This site on an XRE family transcriptional regulator from Eubacteriales poses a problem of mixed charge. Arginines, lysines and glutamates lie close together on its helices and loops, and an antibody must compensate each for the water it displaces.

Target sequence: MALQKNLADSMAAIRTERKKSLSEFAEELSISRSSLQDILKGKSNPTLSTVELIAKQLEVDPLMLLSCSKSEMHATVYLAHLLDWFQQLSIEQQQEFAAAVDTLFAILIGHKKEGKL

Starting antibody Fv: VH: EVQLVQSGPELKKPGASVKVSCKASGYTFTSKGLNWVRQAPGQGLEWMGWINVGTGAITYADDFKGRFVFSLDTSVSTAYLQISSLKAEDTAVYYCERTGSFDNWGQGTLVTVSS VL: DIQVTQSPSSLSASVGDRVTITCITSTDIKYFLNWYQQKPGKVPKLLISGADKLQPGVPSRFSGSGSGTDFTLTISSLQPEDVATYYCLQNNEDPDTFGQGTKVEIK

In silico complex, binder last:
């Protein structure tokens, strides 16, 4: 249900940005008007293959279509990039990074305990 | 120049069939879909449905499911509207219209159904 | 189906008058609304797409505005050649739906 809603919202946003009527968007995606309308209303449970085909026709990342918001998508991409970077570090660098994260966490916990702010 | 040229007026009796043609020129026929629109005498415009010319996929408005059939012959860049079992209330001008940003209507085809 | 209600159903105005025609839809259609002009005995002609995008060759006295459920076509200075019936069309949801039309005449 959440993924169907996310797909609906993402496709609706793209359609609005590109200023495409229902017929024009269905034509661009090579799907029927009824299938498109069901997707846009969150009533469709398309296959992953269908989502990938739609993403290809729209020239967007299929994961972007399934993401719930721009801010959550940015955070997910940022974290994935950090994890990829972390795996490329030496063991010594990984230990330094972990220590820095612990320091940041301690600051956040300390700030939360002071909670008066 | 984009043009949609429709077949001429038809006079038919109730129960007969008619096939209206819409010949396209000036663009790649399969690149844009076509709407069909009805206008009864003295009345407003009524959307009948749409055909994806590239895939052949069709949508009919509910009132036009059954006796109304859209079809294509891409070899001659022509779309068709066939109406079977004609009734007096089918008397109207029938338009084809191209989907998109251009103002592309056929000239209309008057179909008159009378005994 | 989305209901599209045009008002007024007819109007009569003098040359040079500002004319407004409205379309109200039963649900939010964002800005997926077209305006068409049909002169007597002629085929319809697209004036405005996407609520406010003036089509090539359409005089600048025509404009469209609105979004959501309330839309307006404005003729800033009515001319004799603007005698026509005007239709709006929503193309946000299946089926596409025309308004019933507004007949514009010169006094």
């Amino acid at each position: 249900m959440a993924l169907q809603k996310n797909l609906a919202d993402s496709m609706a946003a793209i359609r609005t940005e590109r200023k495409k009527s229902l017929s024009e968007f269905a034509e661009e995606l090579s799907i029927s008007r009824s299938s498109l309308q069901d997707i846009l209303k969150g009533k469709s449970n398309p296959t992953l293959s269908t989502v990938e085909l739609i993403a290809k026709q729209l020239e967007v990342d299929p994961l972007m279509l399934l993401s719930c918001s721009k801010s959550e998508m940015h955070a997910t991409v940022y974290l994935a990039h950090l994890l990829d970077w972390f795996q490329q570090l030496s063991i010594e660098q990984q230990q330094e990074f972990a220590a820095a994260v612990d320091t940041l966490f301690a600051i956040l916990i300390g700030h939360k305990k002071e909670g008066k702010l | 120049e984009v043009q949609l040229v429709q077949s001429g007026p038809e006079l038919k009796k109730p129960g007969a069939s008619v096939k209206v043609s819409c010949k396209a020129s000036g663009y790649t026929f399969t690149s844009k879909g076509l709407n069909w629109v009805r206008q009864a005498p003295g009345q407003g415009l009524e959307w009948m449905g749409w055909i994806n010319v590239g895939t052949g996929a069709i949508t009919y408005a509910d009132d036009f499911k059954g006796r109304f059939v859209f079809s294509l012959d891409t070899s001659v860049s022509t779309a068709y509207l066939q109406i079977s079992s004609l009734k007096a209330e089918d008397t109207a001008v029938y338009y084809c219209e191209r989907t998109g940003s251009f103002d592309n209507w056929g000239q209309g085809t008057l179909v008159t159904v009378s005994s | 189906d989305i209901q599209v209600t045009q008002s007024p159903s007819s109007l009569s105005a003098s040359v040079g008058d500002r004319v407004t025609i409205t379309c109200i839809t039963s649900t939010d259609i964002k800005y997926f609304l077209n305006w068409y002009q049909q002169k007597p005995g002629k085929v319809p002609k697209l004036l405005i797409s996407g609520a406010d995008k003036l089509q090539p060759g359409v005089p600048s006295r025509f404009s469209g505005s609105g979004s959501g459920t309330d839309f307006t076509l404005t003729i800033s200075s009515l001319q004799p050649e603007d005698v026509a019936t005007y239709y709006c069309l929503q193309n946000n949801e299946d089926p596409d739906t025309f308004g019933q039309g507004t007949k514009v005449e010169i006094k």

Numbering is sequential along each chain. At the start, light-chain CDR-L3 meets the target's Arg15, Arg33 and Lys41, CDR-L1 lies over target Lys19, and the heavy chain reaches target Glu24, Glu27 and Arg33. All structures and binding changes here come from a model's prediction of each variant's interface, not from measurement. Each variant is built on the best design so far, called the baseline.

## Leucine and arginine

What happens with heavy-chain Thr59→Leu and light-chain Asn92→Arg?

The modelled interaction gets much weaker, and no reliable binding pose emerges. In the baseline, Thr59 rests against target Arg33, while Asn92 hydrogen-bonds to target Arg15 through both side chain and backbone. An arginine facing Arg15 could be repelled, though the two mutations cannot be separated.

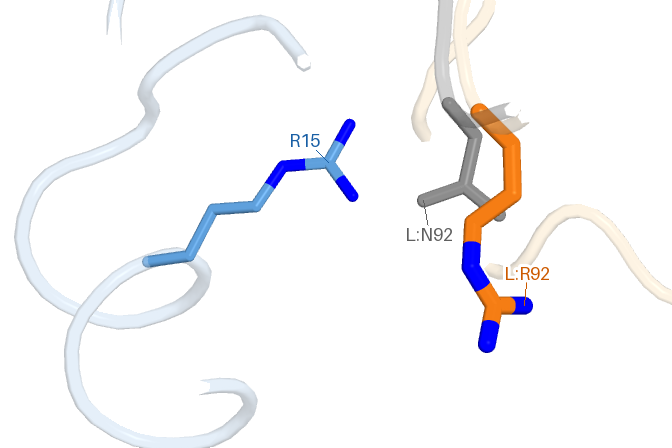
Light-chain Asn92→Arg beside target Arg15, with the old side chain gray, the new one orange and the target's residues blue. The close-ups each come from a single predicted structure, whose polar contacts are dashed; the description keeps to bonds found in a majority of the models.

## CDR-H1 and CDR-L3

How does the design respond to heavy-chain Ser31→Tyr with light-chain Asn92→Ala and Glu93→Asp?

This set is predicted to be very harmful, leaving the antibody's placement uncertain. Ser31 only grazes target Glu27, but the other positions have more to lose. Alanine cannot make Asn92's side-chain hydrogen bond to target Arg15, and the shorter aspartate may miss Glu93's salt bridge to target Lys41.

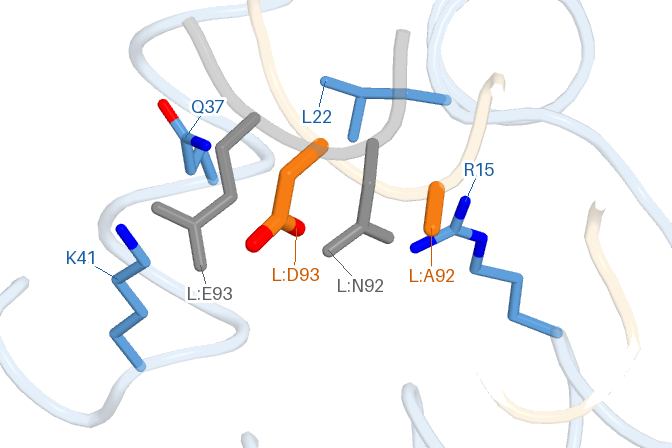
Light-chain Glu93→Asp and Asn92→Ala with target Arg15, Leu22, Gln37 and Lys41.

## Light-chain position 94

What does light-chain Asp94→Thr do alone?

It makes the modelled interaction much weaker. The CDR-L3 aspartate lies against target Arg33 and forms a salt bridge with it. Threonine instead hydrogen-bonds to target Arg33 and Gln37, keeping the backbone bond to the latter, and heavy-chain Trp50 gains contact with target Ala26. Neutral contacts apparently cannot replace the negative charge here.

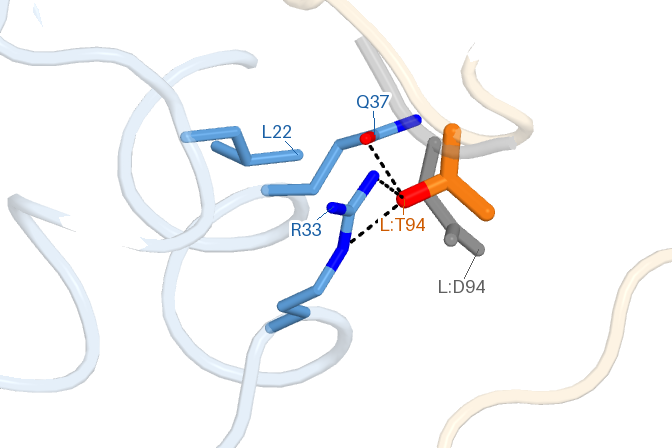
Light-chain Asp94→Thr with target Leu22, Arg33 and Gln37.

## The CDR-L3 proline

What follows from light-chain Pro95→Lys?

Predicted binding falls sharply, and the complex cannot be modelled with confidence. Proline hardly meets target Arg33, so direct contact explains little. It may hold the flanking light-chain Asp94 and Asp96 in position for their salt bridges to that arginine, and lysine would also bring a like charge nearby.

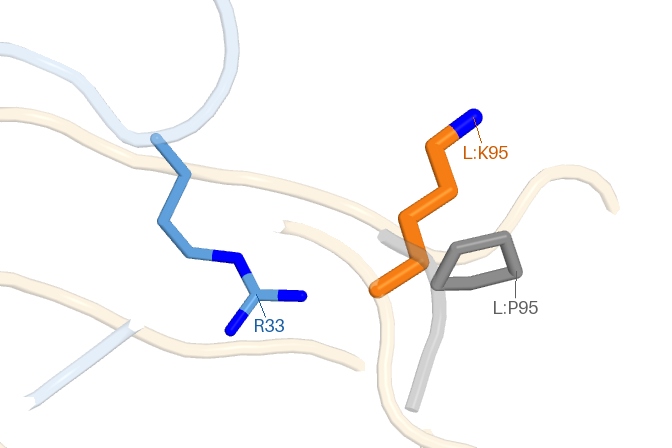
Light-chain Pro95→Lys near target Arg33, with the variant laid onto the baseline's pose.

## CDR-H2 and CDR-L2

How do heavy-chain Asn52→Tyr and light-chain Lys53→Thr fare together?

The modelled interaction gets stronger, and both enter the baseline. Where asparagine only brushes target Glu27, tyrosine lies against it and hydrogen-bonds to its backbone. Heavy-chain Trp50 adds a hydrogen bond to that glutamate and contact with target Ala26. Heavy-chain Ala57 meets target Ser32, while heavy-chain Thr59 leaves target Arg33.

Lys53 has no steady contact and Thr53 just reaches target Lys19, but removing a positive charge near that lysine may also contribute.

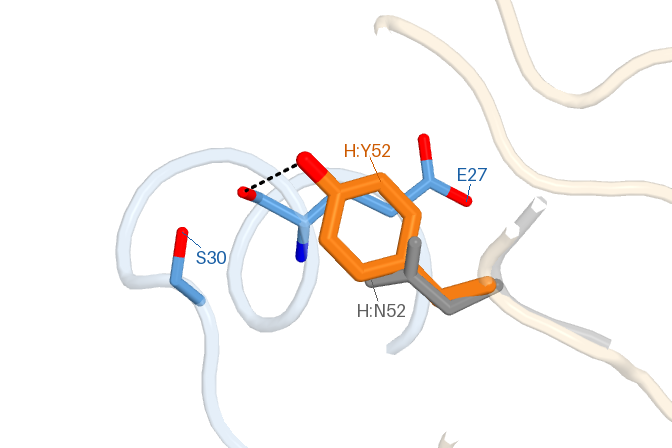
Heavy-chain Asn52→Tyr with target Glu27 and Ser30.

## Arginine, histidine and glycine

What about heavy-chain Lys32→Arg with light-chain Asn92→His and Asp96→Gly?

The combination is predicted to be very harmful and yields no trustworthy pose. Lys32 has only marginal contact with target Glu27. The likelier causes lie in CDR-L3, where glycine removes a salt-bridge partner of target Arg33 and histidine may disturb the hydrogen bonds to target Arg15.

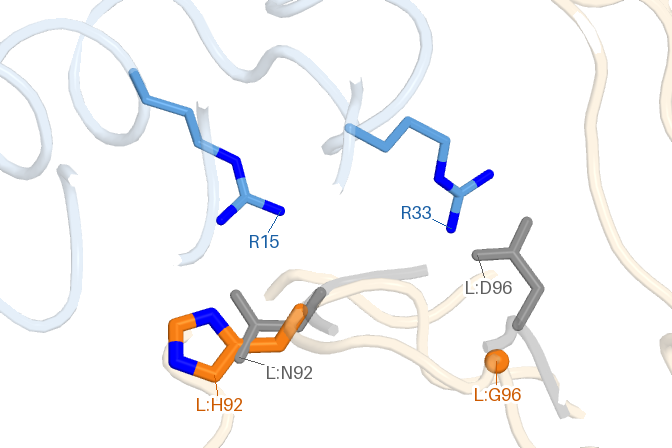
Light-chain Asn92→His and Asp96→Gly with target Arg15 and Arg33.

## The CDR-L1 aromatics

What comes of light-chain Tyr31→Ile and Phe32→Ile, along with heavy-chain Ala57→Ser?

Together they are predicted to be helpful, and this variant becomes the baseline. Ile31 still covers target Thr16 and Lys19, without tyrosine's hydrogen bond to the Thr16 backbone. Ile32 keeps target Lys19, Lys20 and Ser21 but loses Arg15, and Ser57 eases away from target Ser32.

The gain may arise nearby: light-chain Asp52 forms a salt bridge with target Lys19, light-chain Thr53 hydrogen-bonds to it, and light-chain Lys30 no longer sits close to the like charge of target Arg15. Heavy-chain Thr59 also returns to target Arg33.

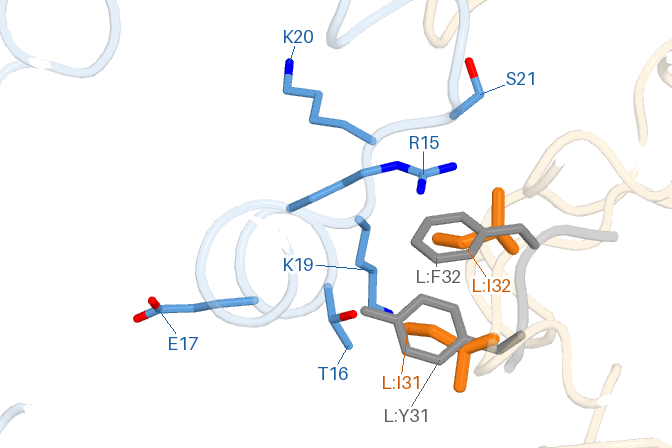
Light-chain Phe32→Ile and Tyr31→Ile with target Arg15, Thr16, Lys19, Lys20 and Ser21.

## Small heavy-chain residues

What is the effect of heavy-chain Thr55→Ser, Ser57→Thr and Gly100→Gln?

The modelled interaction gets weaker. In CDR-H2, Thr57 gains contact with target Ser32, but Ser55 lets go of target Ser30. Gln100, like glycine, scarcely reaches target Glu24. Heavy-chain Thr99 also loses its hold on target Glu27, and heavy-chain Trp50 leaves target Ala26, losses that probably outweigh the gain.

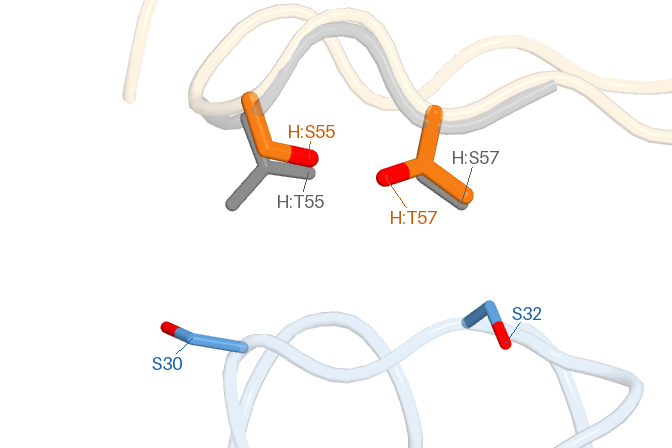
Heavy-chain Ser57→Thr and Thr55→Ser with target Ser30 and Ser32.

## Asparagine and histidine

Where do heavy-chain Lys32→Asn and light-chain Thr53→His leave the design?

Predicted binding is about the same, so the baseline stays. Either residue at heavy-chain 32 only skims target Glu27. Target Lys19 loses both its hydrogen bond from Thr53 and its salt bridge with light-chain Asp52, which suggests that neither is essential.

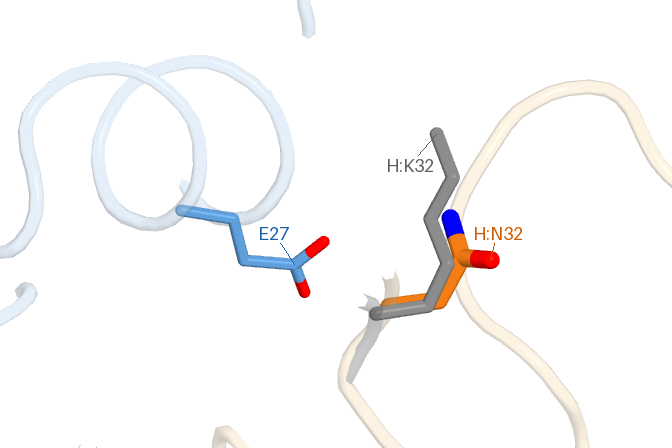
Heavy-chain Lys32→Asn beside target Glu27.

## Aliphatic light-chain residues

How do light-chain Ile32→Leu and Pro95→Ile play out?

They weaken the modelled interaction. Leucine keeps target Lys19 and Lys20 but loses Ser21. Ile95 makes as little contact as proline, yet neighbouring light-chain Asp94 trades its packing and salt bridge with target Arg33 for a backbone hydrogen bond. A shift in CDR-L3 may therefore contribute, and new contact between heavy-chain Ser57 and target Ser32 does not compensate.

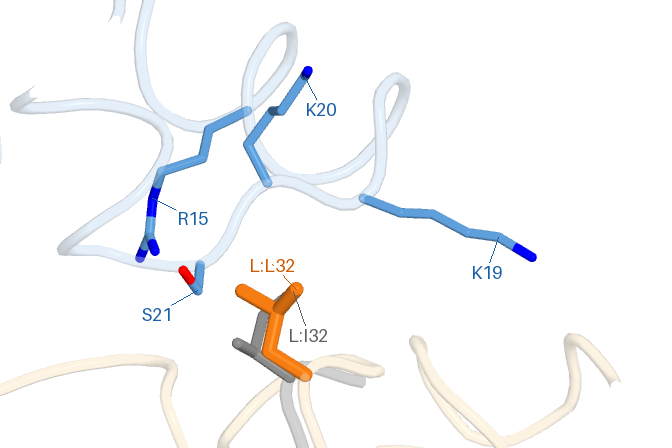
Light-chain Ile32→Leu with target Arg15, Lys19, Lys20 and Ser21.

## Lysine in CDR-H3

What does heavy-chain Ser101→Lys change?

It is predicted to be harmless but of no clear benefit, and is not carried forward. Serine barely reaches target Glu24, whereas lysine forms a salt bridge with it and hydrogen-bonds to the backbone of target Lys19. The cost of pulling these groups from water may cancel the attraction.

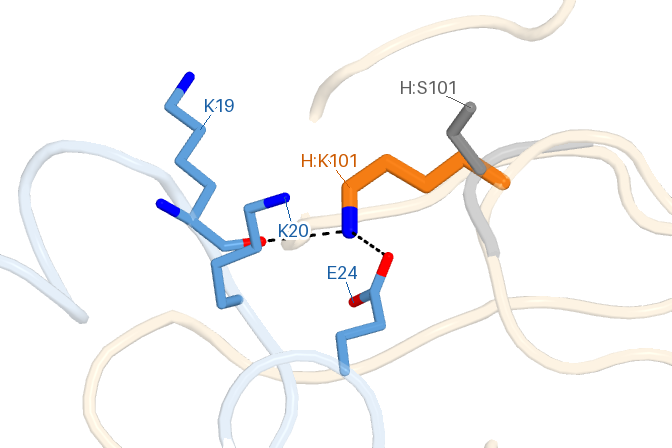
Heavy-chain Ser101→Lys with target Lys19, Lys20 and Glu24.

## Heavy-chain positions 57 and 99

What results from heavy-chain Ser57→Leu and Thr99→Arg?

The modelled interaction becomes far weaker. Leucine extends serine's faint contact into packing against target Ile31 and Ser32. Arginine, however, lies against target Glu24 and gives up threonine's hydrogen bond and packing with target Glu27. Despite its complementary charge, it may be too long for this spot.

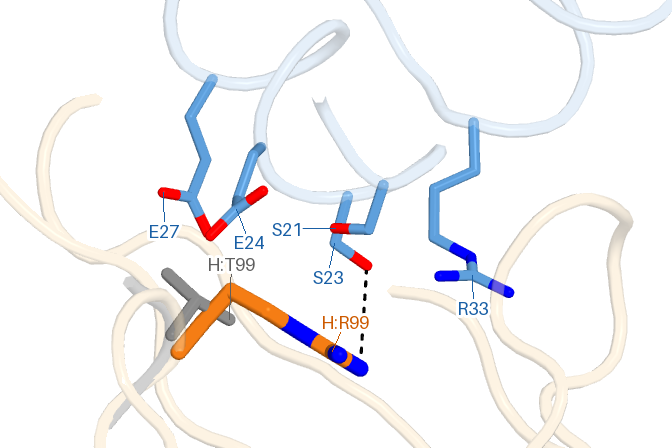
Heavy-chain Thr99→Arg with target Ser21, Ser23, Glu24, Glu27 and Arg33.

## Tyrosine, tryptophan and leucine

How does heavy-chain Thr59→Tyr do with light-chain Ile32→Trp and Asn92→Leu?

The prediction is a large loss of binding, with no dependable pose. The new rings could crowd target Arg33, where Thr59 sits, and the target's Lys19 to Ser21 loop, where Ile32 sits. Leucine also lacks the amide that bonds to target Arg15. Any of these could be responsible.

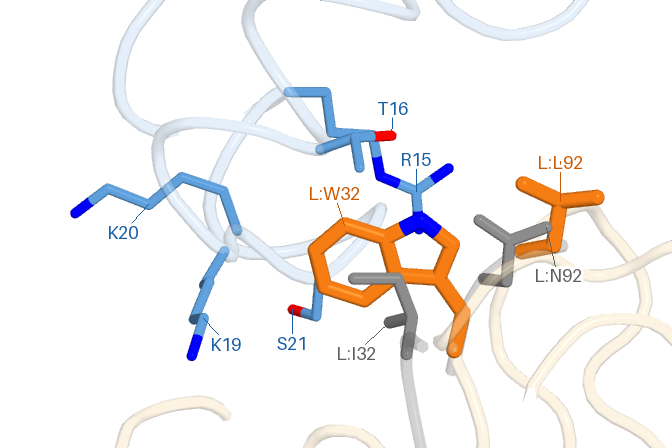
Light-chain Ile32→Trp and Asn92→Leu with target Arg15, Thr16, Lys19, Lys20 and Ser21.

## CDR-H3 and CDR-L2

What do heavy-chain Thr99→Asn and Gly100→Val bring with light-chain Asp52→Tyr?

This variant is predicted to be harmful. Asn99 keeps a hydrogen bond to target Glu27 but loses threonine's packing, and Val100 remains at the fringe of target Glu24. Tyr52 finds no steady partner, so the salt bridge to target Lys19 goes, as does light-chain Thr53's hydrogen bond. Losing those bonds costs little in an earlier variant, which tentatively points to CDR-H3.

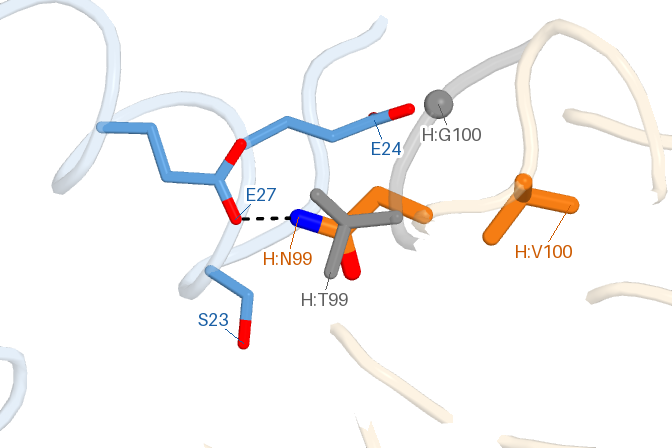
Heavy-chain Thr99→Asn and Gly100→Val with target Ser23, Glu24 and Glu27.

## Light-chain position 32

What happens with light-chain Ile32→Phe by itself?

The modelled interaction gets stronger, and the mutation joins the baseline. Phenylalanine keeps target Lys19, Lys20 and Ser21 and regains Arg15, whose flat, charged group suits an aromatic neighbour. That seems to outweigh light-chain Lys30 coming close to the same arginine again. The earlier gain with Ile32 thus probably comes from its companion mutations.

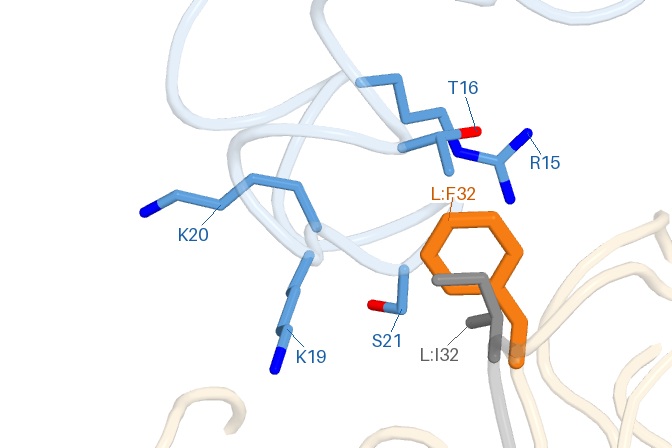
Light-chain Ile32→Phe with target Arg15, Thr16, Lys19, Lys20 and Ser21.

## The resulting design

Which design comes out best?

The last variant does, with a modelled interaction far stronger than the start's and a confidently predicted interface. It carries heavy-chain Asn52→Tyr and Ala57→Ser with light-chain Tyr31→Ile and Lys53→Thr.

Final sequence: VH: EVQLVQSGPELKKPGASVKVSCKASGYTFTSKGLNWVRQAPGQGLEWMGWIYVGTGSITYADDFKGRFVFSLDTSVSTAYLQISSLKAEDTAVYYCERTGSFDNWGQGTLVTVSS VL: DIQVTQSPSSLSASVGDRVTITCITSTDIKIFLNWYQQKPGKVPKLLISGADTLQPGVPSRFSGSGSGTDFTLTISSLQPEDVATYYCLQNNEDPDTFGQGTKVEIK

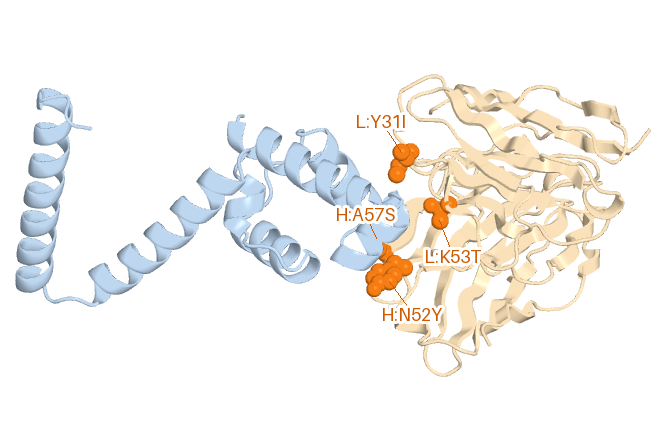
The whole final complex, with the target pale blue, the binder pale orange and side chains that differ from the start as orange spheres.

What does this target want from a binder?

The predictions favor an acidic, polar CDR-L3: light-chain Asp94 and Asp96 for target Arg33, light-chain Glu93 for target Lys41, and light-chain Asn92 for target Arg15. Single mutations support keeping light-chain Asp94 and Pro95, while evidence for the others comes from combined changes.

Around that core, they favor aromatic packing. Heavy-chain Trp47 and Trp50 lie against target Arg33, heavy-chain Trp50 and Tyr52 against target Glu27, and light-chain Phe32 across target Arg15 and the Lys19 to Ser21 loop. A compact hydrogen-bonding threonine at heavy-chain 99 also appears to suit target Glu27.

They argue against neutralizing the CDR-L3 aspartates, adding positive charge to that loop, or replacing its proline or Asn92. An extra salt bridge at the edge, as with target Glu24, need not strengthen predicted binding.